# Side-chain replacements in a minibinder against a Meloidogyne MSP domain

The surface covered by the binder was a patch of β-strands and adjoining loops on an MSP domain-containing protein from Meloidogyne. Small nonpolar side chains lay there among polar groups, including an aspartate and a lysine. The binder was a helical miniprotein of 72 residues. All structures were predicted, and every effect came from comparing computed interfaces, not from measurement.

Target sequence: MAVQVDPPSVQLPAGGGNVALKLVNAGLEQRFAYKLRSSNNEHYRVNPVFGFVEPNSSATISVDRLPGPPKTDDRLEICFTTVPPDAADARSLFPPGSSGDFKLDVPVAAT

Starting binder sequence: GEEEEEEEEDTLDPEEVRRFERLFRRRGLRVLLSLLRRYLRTRNPRIRRRQARFLRSIFREYEREEEEEQQQ

Modelled complex:
Amino acid sequence: MAVQVDPPSVQLPAGGGNVALKLVNAGLEQRFAYKLRSSNNEHYRVNPVFGFVEPNSSATISVDRLPGPPKTDDRLEICFTTVPPDAADARSLFPPGSSGDFKLDVPVAAT
Amino acid sequence: GEEEEEEEEDTLDPEEVRRFERLFRRRGLRVLLSLLRRYLRTRNPRIRRRQARFLRSIFREYEREEEEEQQQ
Repeated sequence: MAVQVDPPSVQLPAGGGNVALKLVNAGLEQRFAYKLRSSNNEHYRVNPVFGFVEPNSSATISVDRLPGPPKTDDRLEICFTTVPPDAADARSLFPPGSSGDFKLDVPVAAT
Repeated sequence: GEEEEEEEEDTLDPEEVRRFERLFRRRGLRVLLSLLRRYLRTRNPRIRRRQARFLRSIFREYEREEEEEQQQ
């Protein structure tokens, strides 16, 4: 696997906070599209939800925690699919219900 | 013929390799450790140059982030 997410897990204050996820594509040739899903859409906002990560490059995703009760068993899923180099719209590569070709899970705790 | 290109470092020197490896290992960046090792075995000059540029760029991003974290 040539793609890694950093950090591999997230801790945020339950009263609110922000963290950046970095998607690192260490592959030479394969461009990926990604889609984020959250187990808790009430208290987390991610931006962007869809995007690309180019070969030998990284992409940054902002994760905001909205105030709410502490919870330690949430997760973000990052779904990936391979794409041709000229694709322009990552959203179109994830039909409804699609999880792509593979995914990475990022455990999230708010305390 | 001659082309006008800006000088770029086409190879990583041994001290850069050691610094990159140390940071990537410390942060658990296994795909970057693998890339660094592949770079050391890559013979194609275009691929090697691209790998070196990426490794330098991503190293600088992480180095900058660590410096900011240390200054709280």

In the starting model, binder residues 27 to 32, running from helix 2 through a loop into helix 3, lay against target Ala2, Gln4, Asp6, Val24 and Ala26. Binder helix 4 stretched from target Leu28 past Asn56 and Ser57 to Lys22. Each candidate was made by replacing binder residues in the best design so far.

## Helix 4 and its neighbours

Candidate 1 changed leucine 35 to phenylalanine and phenylalanine 54 to alanine. The leucine had rested on target Ala26, and the phenylalanine on target Asn56 and Ser57. With both replacements present, the binder's hold was predicted to loosen greatly. No reliable binding arrangement emerged. Removing a broad ring at 54, crowding position 35, or both could have been responsible.

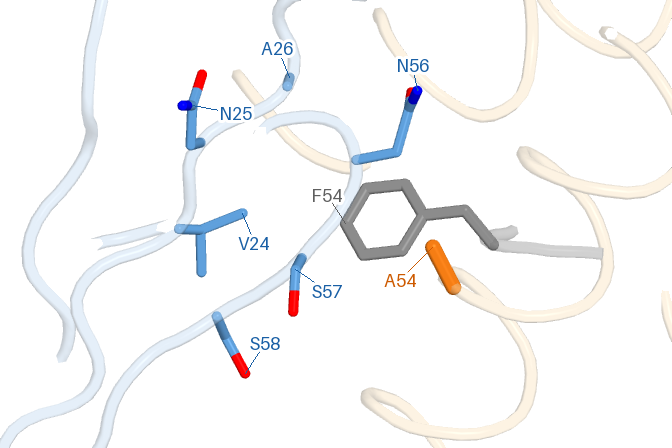
Phenylalanine 54 to alanine near target Asn56 and Ser57, with the old side chain gray, the new one orange and target residues blue. Dashes in these pictures mark polar contacts in a single prediction; only those that persist from model to model count as bonds in the text.

Candidate 2 changed arginine 27 to tryptophan, arginine 38 to glutamate and isoleucine 58 to valine. Binder Arg27 had formed a salt bridge with target Asp6, Arg38 had no lasting contact, and Ile58 had grazed target Lys22 and Ser58. The variant's modelled grip loosened sharply. It could not be placed with confidence, and losing the charge pair with Asp6 was one plausible cause.

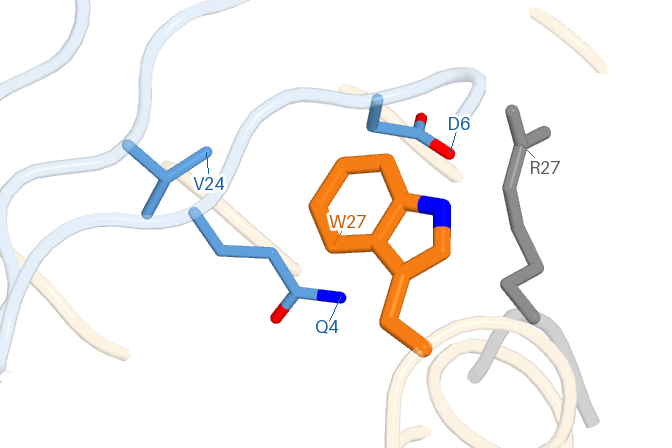
Arginine 27 to tryptophan near target Gln4, Asp6 and Val24, with the variant laid onto the earlier pose.

Candidate 3 changed arginine 38 to glutamate and isoleucine 58 to methionine. Of the old residues, only the isoleucine had made even a light contact, with target Lys22 and Ser58. Against the target, this variant was predicted to perform better than the starting design, and both replacements were carried forward. Binder Met58 settled against target Ser58, while Glu38 brushed target Leu28. The longer, unbranched methionine probably reached the surface more easily, although the charge reversal may have contributed.

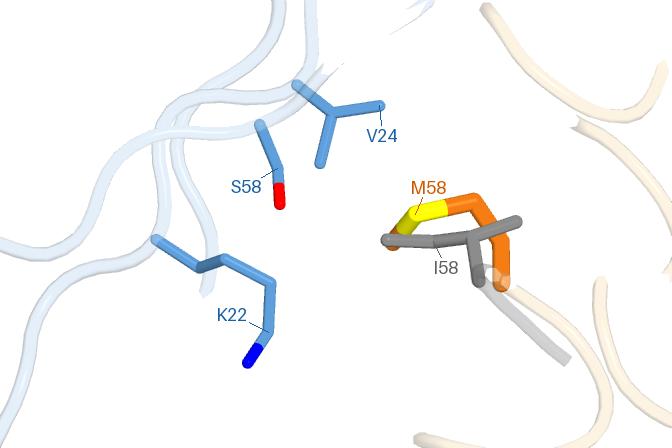
Isoleucine 58 to methionine beside target Lys22, Val24 and Ser58.

Candidate 4 changed leucine 32 to proline, methionine 58 to glutamine and glutamate 61 to tryptophan. These had contacted target Val24, Ser58 and Lys22 respectively, the last through a salt bridge. What the combination produced was far weaker predicted binding. The model found no dependable placement. Proline, which lacks a backbone amide hydrogen, may have disturbed the start of helix 3, but its effect was not isolated.

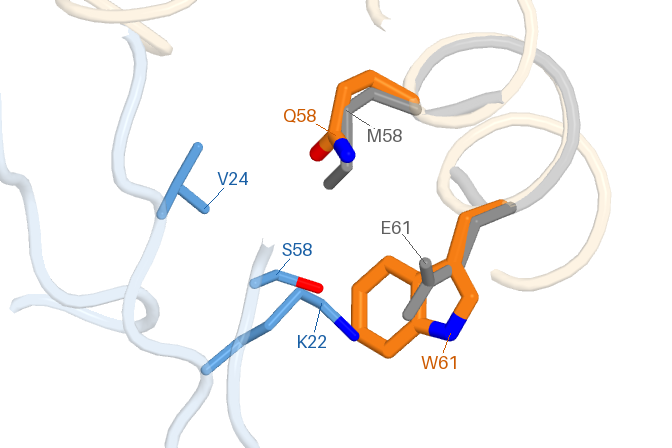
Glutamate 61 to tryptophan and methionine 58 to glutamine, overlaid on the earlier pose near target Lys22, Val24 and Ser58.

Candidate 5 changed glutamine 51 to histidine and phenylalanine 54 to leucine. The glutamine had lain against target Leu28, and the phenylalanine across target Asn25, Ala26, Asn56 and Ser57. With this pair in place, the binder's hold was expected to slacken markedly. Its position became uncertain, perhaps because leucine could not cover as much surface as the flat ring.

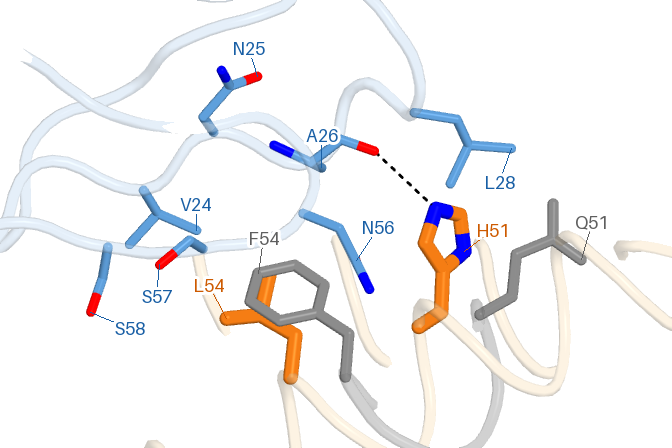
Phenylalanine 54 to leucine and glutamine 51 to histidine near target Ala26, Leu28, Asn56 and Ser57.

Candidate 6 paired phenylalanine 54 to leucine with methionine 58 to leucine, altering the same ring and the residue resting on target Ser58. The computed grip was far looser. Binder Leu54 kept target Asn56 and Ser57 but lost Asn25 and Ala26, while Leu58 still met target Ser58. Binder Gly28 and Arg30 lost their backbone hydrogen bonds to target Gln4, and Val31 and Leu32 gained bonds to target Asp6. Changed packing under helix 4 apparently shifted the neighbouring loop along the strand.

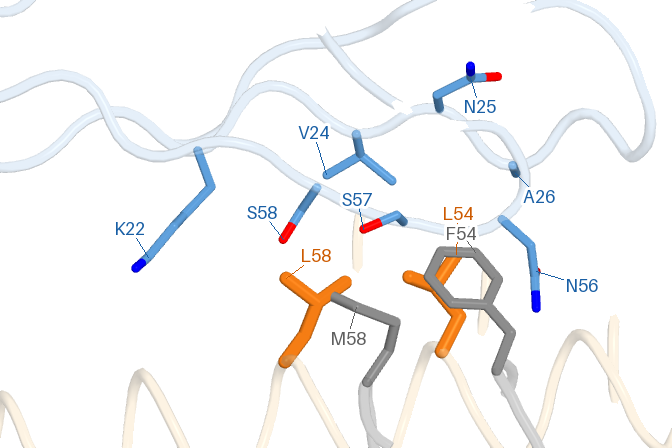
Phenylalanine 54 to leucine and methionine 58 to leucine near target Ala26, Asn56, Ser57 and Ser58.

Candidate 7 changed phenylalanine 20 to isoleucine, serine 34 to asparagine and methionine 58 to isoleucine. Only the methionine had a steady partner, target Ser58. The variant was predicted to perform far worse than the best design so far. Binder Ile58 merely skimmed target Lys22 and Ser58, and the other new residues made no steady contact. Binder Phe54 gained target Val24, but Val31 lost target Val24 and Ala26, and Gly28 lost its bond to target Gln4. Shorter reach at 58 was a likely factor, though indirect effects of the other replacements remained possible.

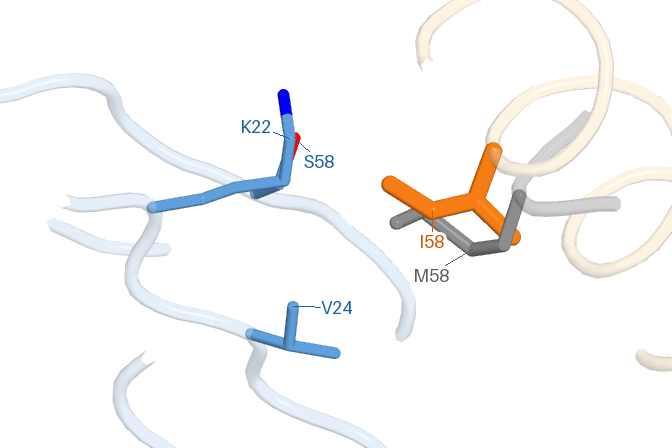
Methionine 58 to isoleucine beside target Lys22, Val24 and Ser58.

## The patch around target Val24 and Ala26

Candidate 8 changed leucine 29 to alanine and valine 31 to isoleucine. The leucine had leaned on target Asp6, while the valine had nestled among target Ala2, Val3, Gln4, Val24 and Ala26, with a backbone hydrogen bond to Gln4. What these replacements produced was much weaker computed binding. No trustworthy complex emerged, suggesting that the valine's site had little spare room, that the loop needed a larger residue at 29, or both.

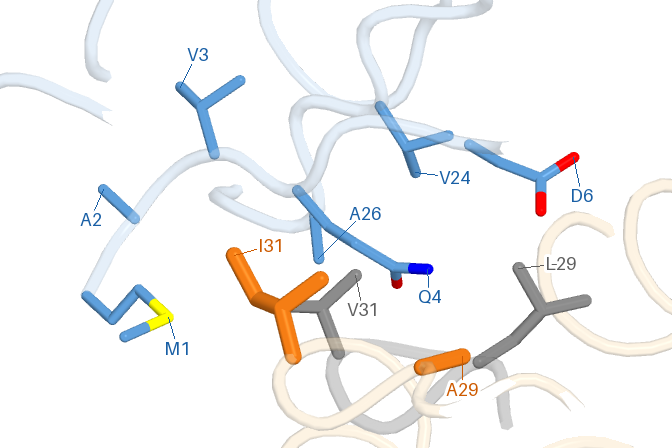
Valine 31 to isoleucine and leucine 29 to alanine near target Ala2, Gln4, Asp6 and Val24.

Candidate 9 changed phenylalanine 54 to tryptophan and glutamate 65 to alanine. The ring had covered target Asn25, Ala26, Asn56 and Ser57, and the glutamate had paired with target Lys22. Given both replacements, the hold was predicted to loosen. The binder adopted a different pose, in which Trp54 hydrogen-bonded to the backbone of target Met1 and lay on Ala2, Val3, Gln4, Val24 and Ala26. Binder Ala65 had no steady partner. The larger ring thus took the patch formerly held by binder Val31, possibly because it fitted its original site poorly.

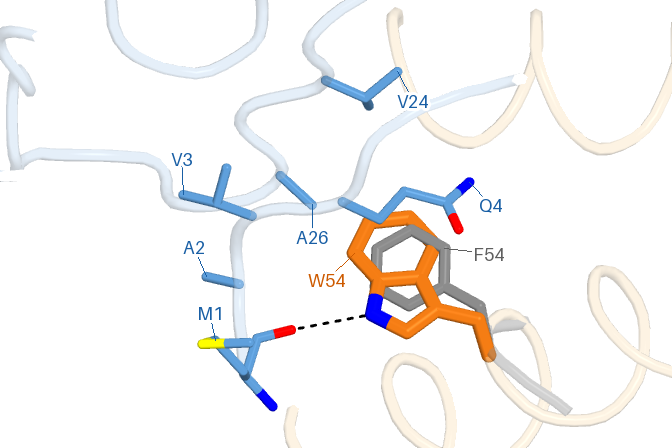
Phenylalanine 54 to tryptophan near target Met1, Gln4, Val24 and Ala26, with the old binder laid onto the new pose.

Candidate 10 changed leucine 32 to alanine and arginine 50 to asparagine. The leucine had covered target Val24, and the arginine had hydrogen-bonded to the backbone of target Leu28. The variant's predicted grip weakened greatly. Its placement was unresolved, and both new side chains may have been too short to keep those contacts.

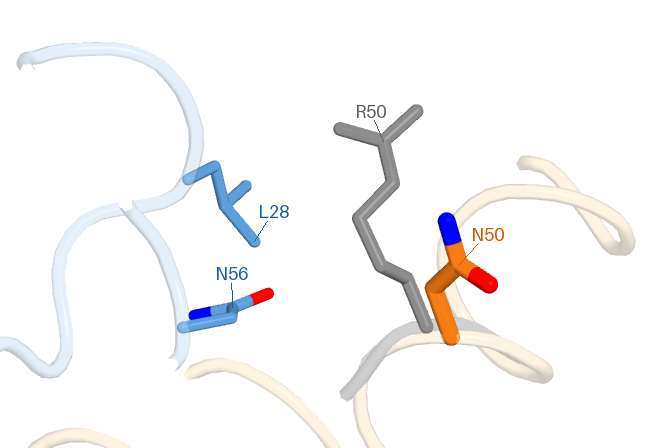
Arginine 50 to asparagine near target Leu28 and Asn56, superimposed on the earlier pose.

Candidate 11 changed valine 31 to lysine and glutamate 61 to tryptophan. The valine had filled the site beside target Val24 and Ala26, and the glutamate had paired with target Lys22. In the prediction, this variant fared far worse than the best design so far. No convincing pose was found. Burying a long, charged lysine among small nonpolar groups was probably costly, and the bulky tryptophan may have added to the cost.

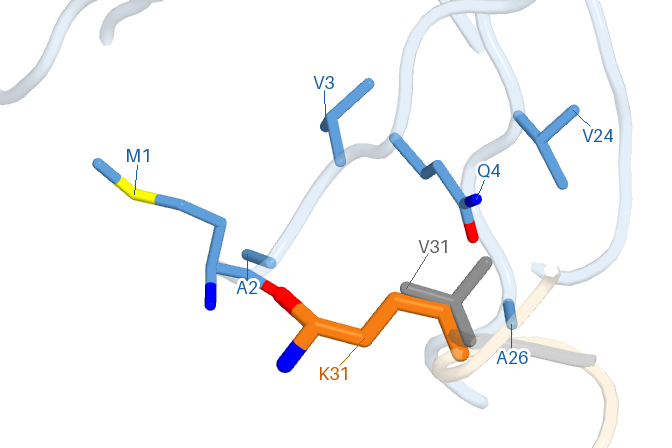
Valine 31 to lysine among target Ala2, Gln4, Val24 and Ala26.

Candidate 12 changed leucine 35 to alanine and serine 57 to arginine. The leucine had rested on target Ala26, whereas the serine had no lasting contact. What this pair produced was tighter predicted binding, and both replacements were carried forward. Binder Arg57 hydrogen-bonded to the backbone of target Asn56, and Ala35 only grazed target Ala26. Binder Met58 gained target Val24, while Phe54 lost target Asn25. The arginine's long reach, closer settling allowed by the alanine, or both could explain the gain.

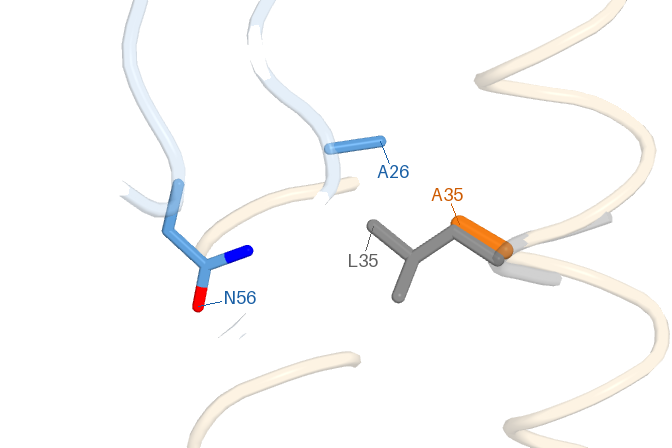
Leucine 35 to alanine, shown with target Ala26 and Asn56.

Candidate 13 changed leucine 29 to alanine and leucine 32 to tryptophan. These leucines had contacted target Asp6 and Val24 respectively. With both replaced, the binder's hold was expected to loosen severely. The model gave no reliable arrangement. Tryptophan may have been too large for the space over target Val24, while alanine offered less surface for packing.

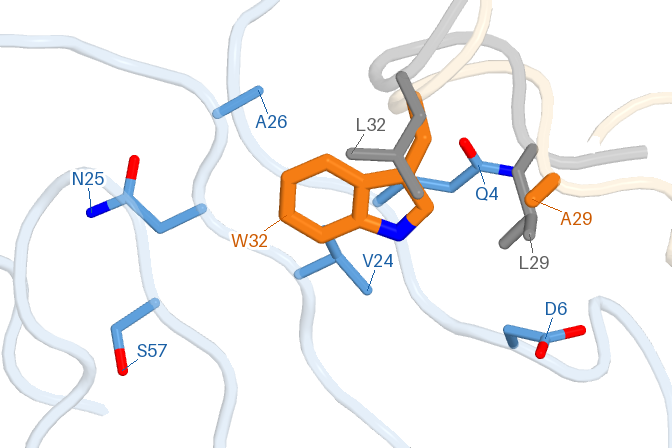
Leucine 32 to tryptophan and leucine 29 to alanine, overlaid on the earlier pose near target Asp6 and Val24.

## The flanks at target Asp6, Lys22 and Leu28

Candidate 14 changed leucine 29 to isoleucine and glutamate 61 to arginine. The leucine had touched target Asp6, and the glutamate had formed a salt bridge with target Lys22. The modelled grip neither tightened nor loosened appreciably, and neither replacement was kept. Binder Ile29 preserved the contact with Asp6. Binder Arg61 lay against target Lys22 despite their like charges and hydrogen-bonded to target Ser58 and Thr60, which may have offset the lost bridge.

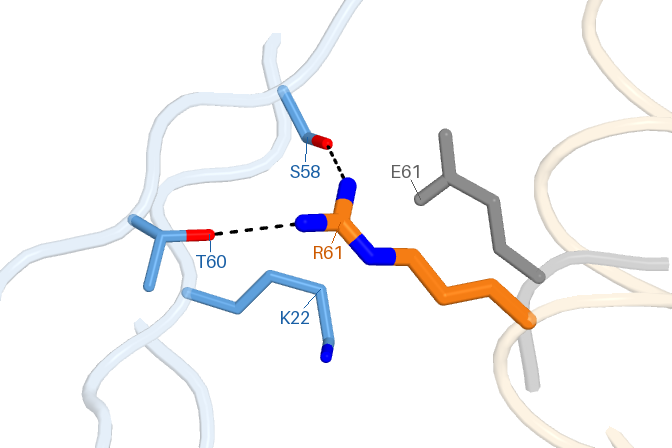
Glutamate 61 to arginine beside target Lys22, Ser58 and Thr60.

Candidate 15 changed arginine 27 to histidine and valine 31 to methionine. The arginine had paired with target Asp6, and the valine had sat between the target's first strand and its Val24 and Ala26. Against the target, the variant was computed to perform far worse than the best design so far. Binder His27 scarcely reached Asp6. Binder Met31 kept the valine's contacts and added target Met1 and Asn25, but Met58 lost target Val24. The wider contact apparently failed to repay the missing salt bridge, or itself disturbed the packing.

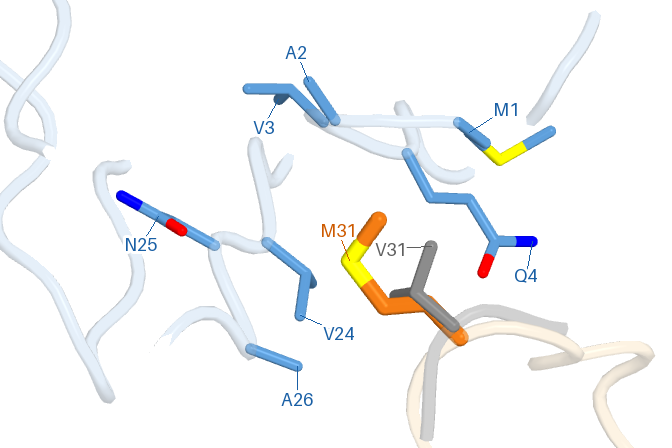
Valine 31 to methionine among target Met1, Gln4, Val24, Asn25 and Ala26.

Candidate 16 changed glutamine 51 to tyrosine and tyrosine 62 to glutamine. Binder Gln51 had touched target Leu28, while Tyr62 had lain on target Asp6 and Lys22 and hydrogen-bonded to the former. What the exchange produced was far weaker predicted binding. Binder Tyr51 still met Leu28, but Gln62 made only glancing contact, and the salt bridge from binder Arg27 to target Asp6 disappeared. The ring at 62 may have both covered this flank and steadied that bridge.

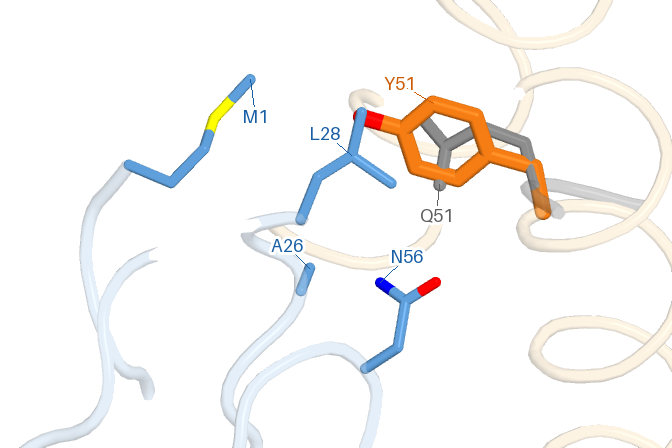
Glutamine 51 to tyrosine near target Met1, Ala26, Leu28 and Asn56.

Candidate 17 changed isoleucine 47 to threonine and methionine 58 to isoleucine. The first had pressed against target Leu28, and the second against target Val24 and Ser58. With these replacements present, the hold was predicted to loosen. Binder Thr47 only brushed Leu28, and Ile58 hardly reached target Lys22 and Ser58. Shorter side chains probably thinned the packing at both sites.

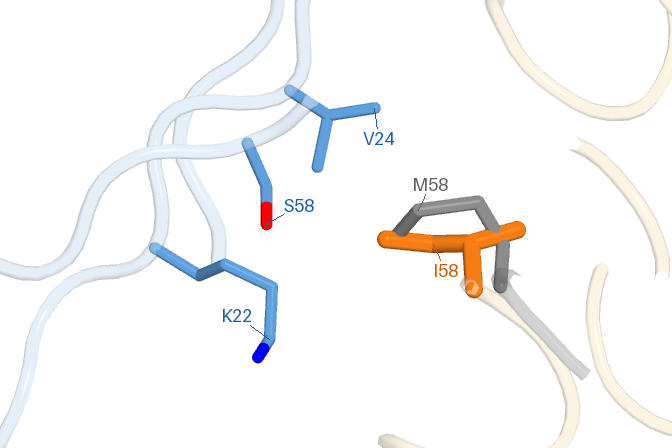
Methionine 58 to isoleucine, shown with target Lys22, Val24 and Ser58.

Candidate 18 changed arginine 27 to methionine, valine 31 to threonine and phenylalanine 54 to leucine. The arginine had paired with target Asp6, the valine had occupied the site beside target Val24, and the ring had covered target Ala26, Asn56 and Ser57. The variant's computed grip loosened drastically. It had no well-defined pose, plausibly through some combination of a lost charge, a buried hydroxyl and a smaller packing surface.

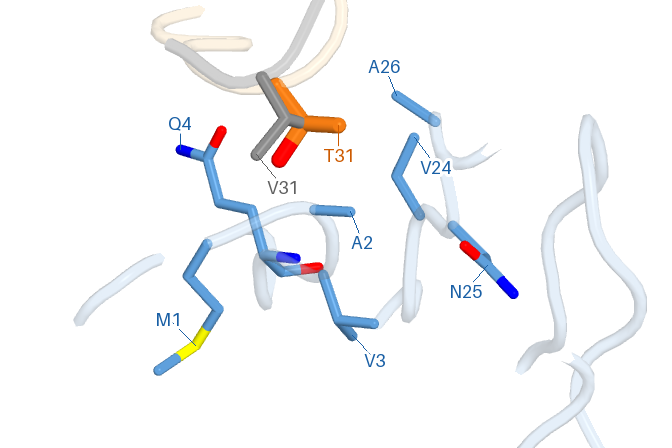
Valine 31 to threonine among target Ala2, Gln4, Val24 and Ala26, laid onto the earlier pose.

Candidate 19 changed glutamine 51 to leucine, tyrosine 62 to phenylalanine and glutamate 65 to isoleucine. The glutamine had touched target Leu28, the tyrosine had covered target Asp6 and Lys22 with a hydrogen bond to Asp6, and the glutamate had paired with Lys22. Against the target, the variant was predicted to perform better than the best design so far, and all three replacements were kept. Binder Leu51 rested on Leu28, and Phe62 covered target Val24 as well as Asp6 and Lys22. Binder Ile65 only grazed Lys22, and Val31 lost target Val3. Better nonpolar packing probably outweighed the lost polar bonds, although no single replacement could be credited.

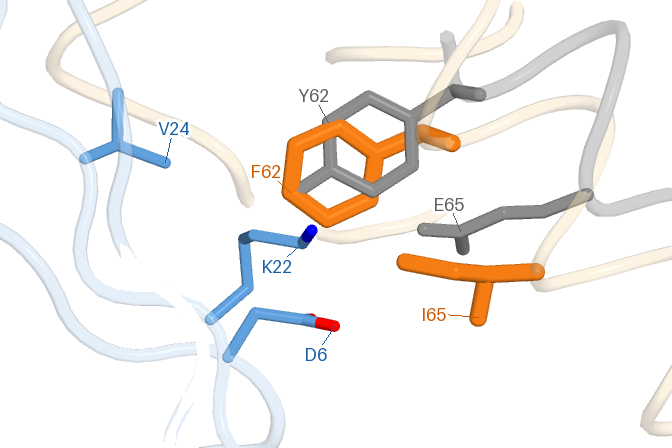
Tyrosine 62 to phenylalanine and glutamate 65 to isoleucine near target Asp6, Lys22 and Val24.

## The whole interface

Candidate 19 was the best design overall, with a confidently modelled interface and far better predicted binding than the start. It differed from the starting binder in carrying Ala35, Glu38, Leu51, Arg57, Met58, Phe62 and Ile65.

Final binder sequence: GEEEEEEEEDTLDPEEVRRFERLFRRRGLRVLLSALREYLRTRNPRIRRRLARFLRRMFREFERIEEEEQQQ

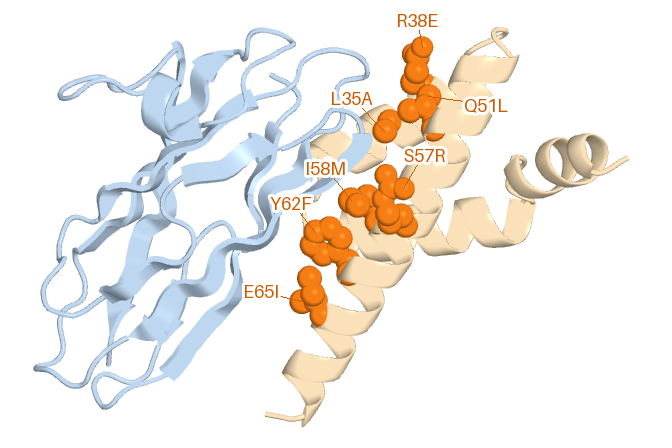
The final complex, with the target pale blue, the binder pale orange and side chains that differ from the start as orange spheres.

Because replacements came in groups, the preferences at single positions remained inferences. Along the target's first strand, the predictions favored backbone hydrogen bonds from binder Gly28, Arg30 and Val31 to target Gln4, and an arginine at 27 opposite target Asp6. They also favored leucine or isoleucine at 29, a compact valine at 31, and a leucine at 32 over target Val24.

On helix 4, they favored a phenylalanine at 54 across target Ala26, Asn56 and Ser57, a flexible methionine at 58 reaching target Val24 and Ser58, and an aromatic ring at 62 over target Asp6 and Lys22. Arginines at 50 and 57 supplied hydrogen bonds to the target backbone, leucine at 51 suited target Leu28, and a small residue sufficed at 35. Either salt bridge to target Lys22 appeared replaceable. The changes to avoid, on these predictions, were larger or polar residues at 31, loss of the charge at 27, alanine at 29, proline or a very different size at 32, smaller or larger residues at 54, branched residues at 58, and removal of the ring at 62.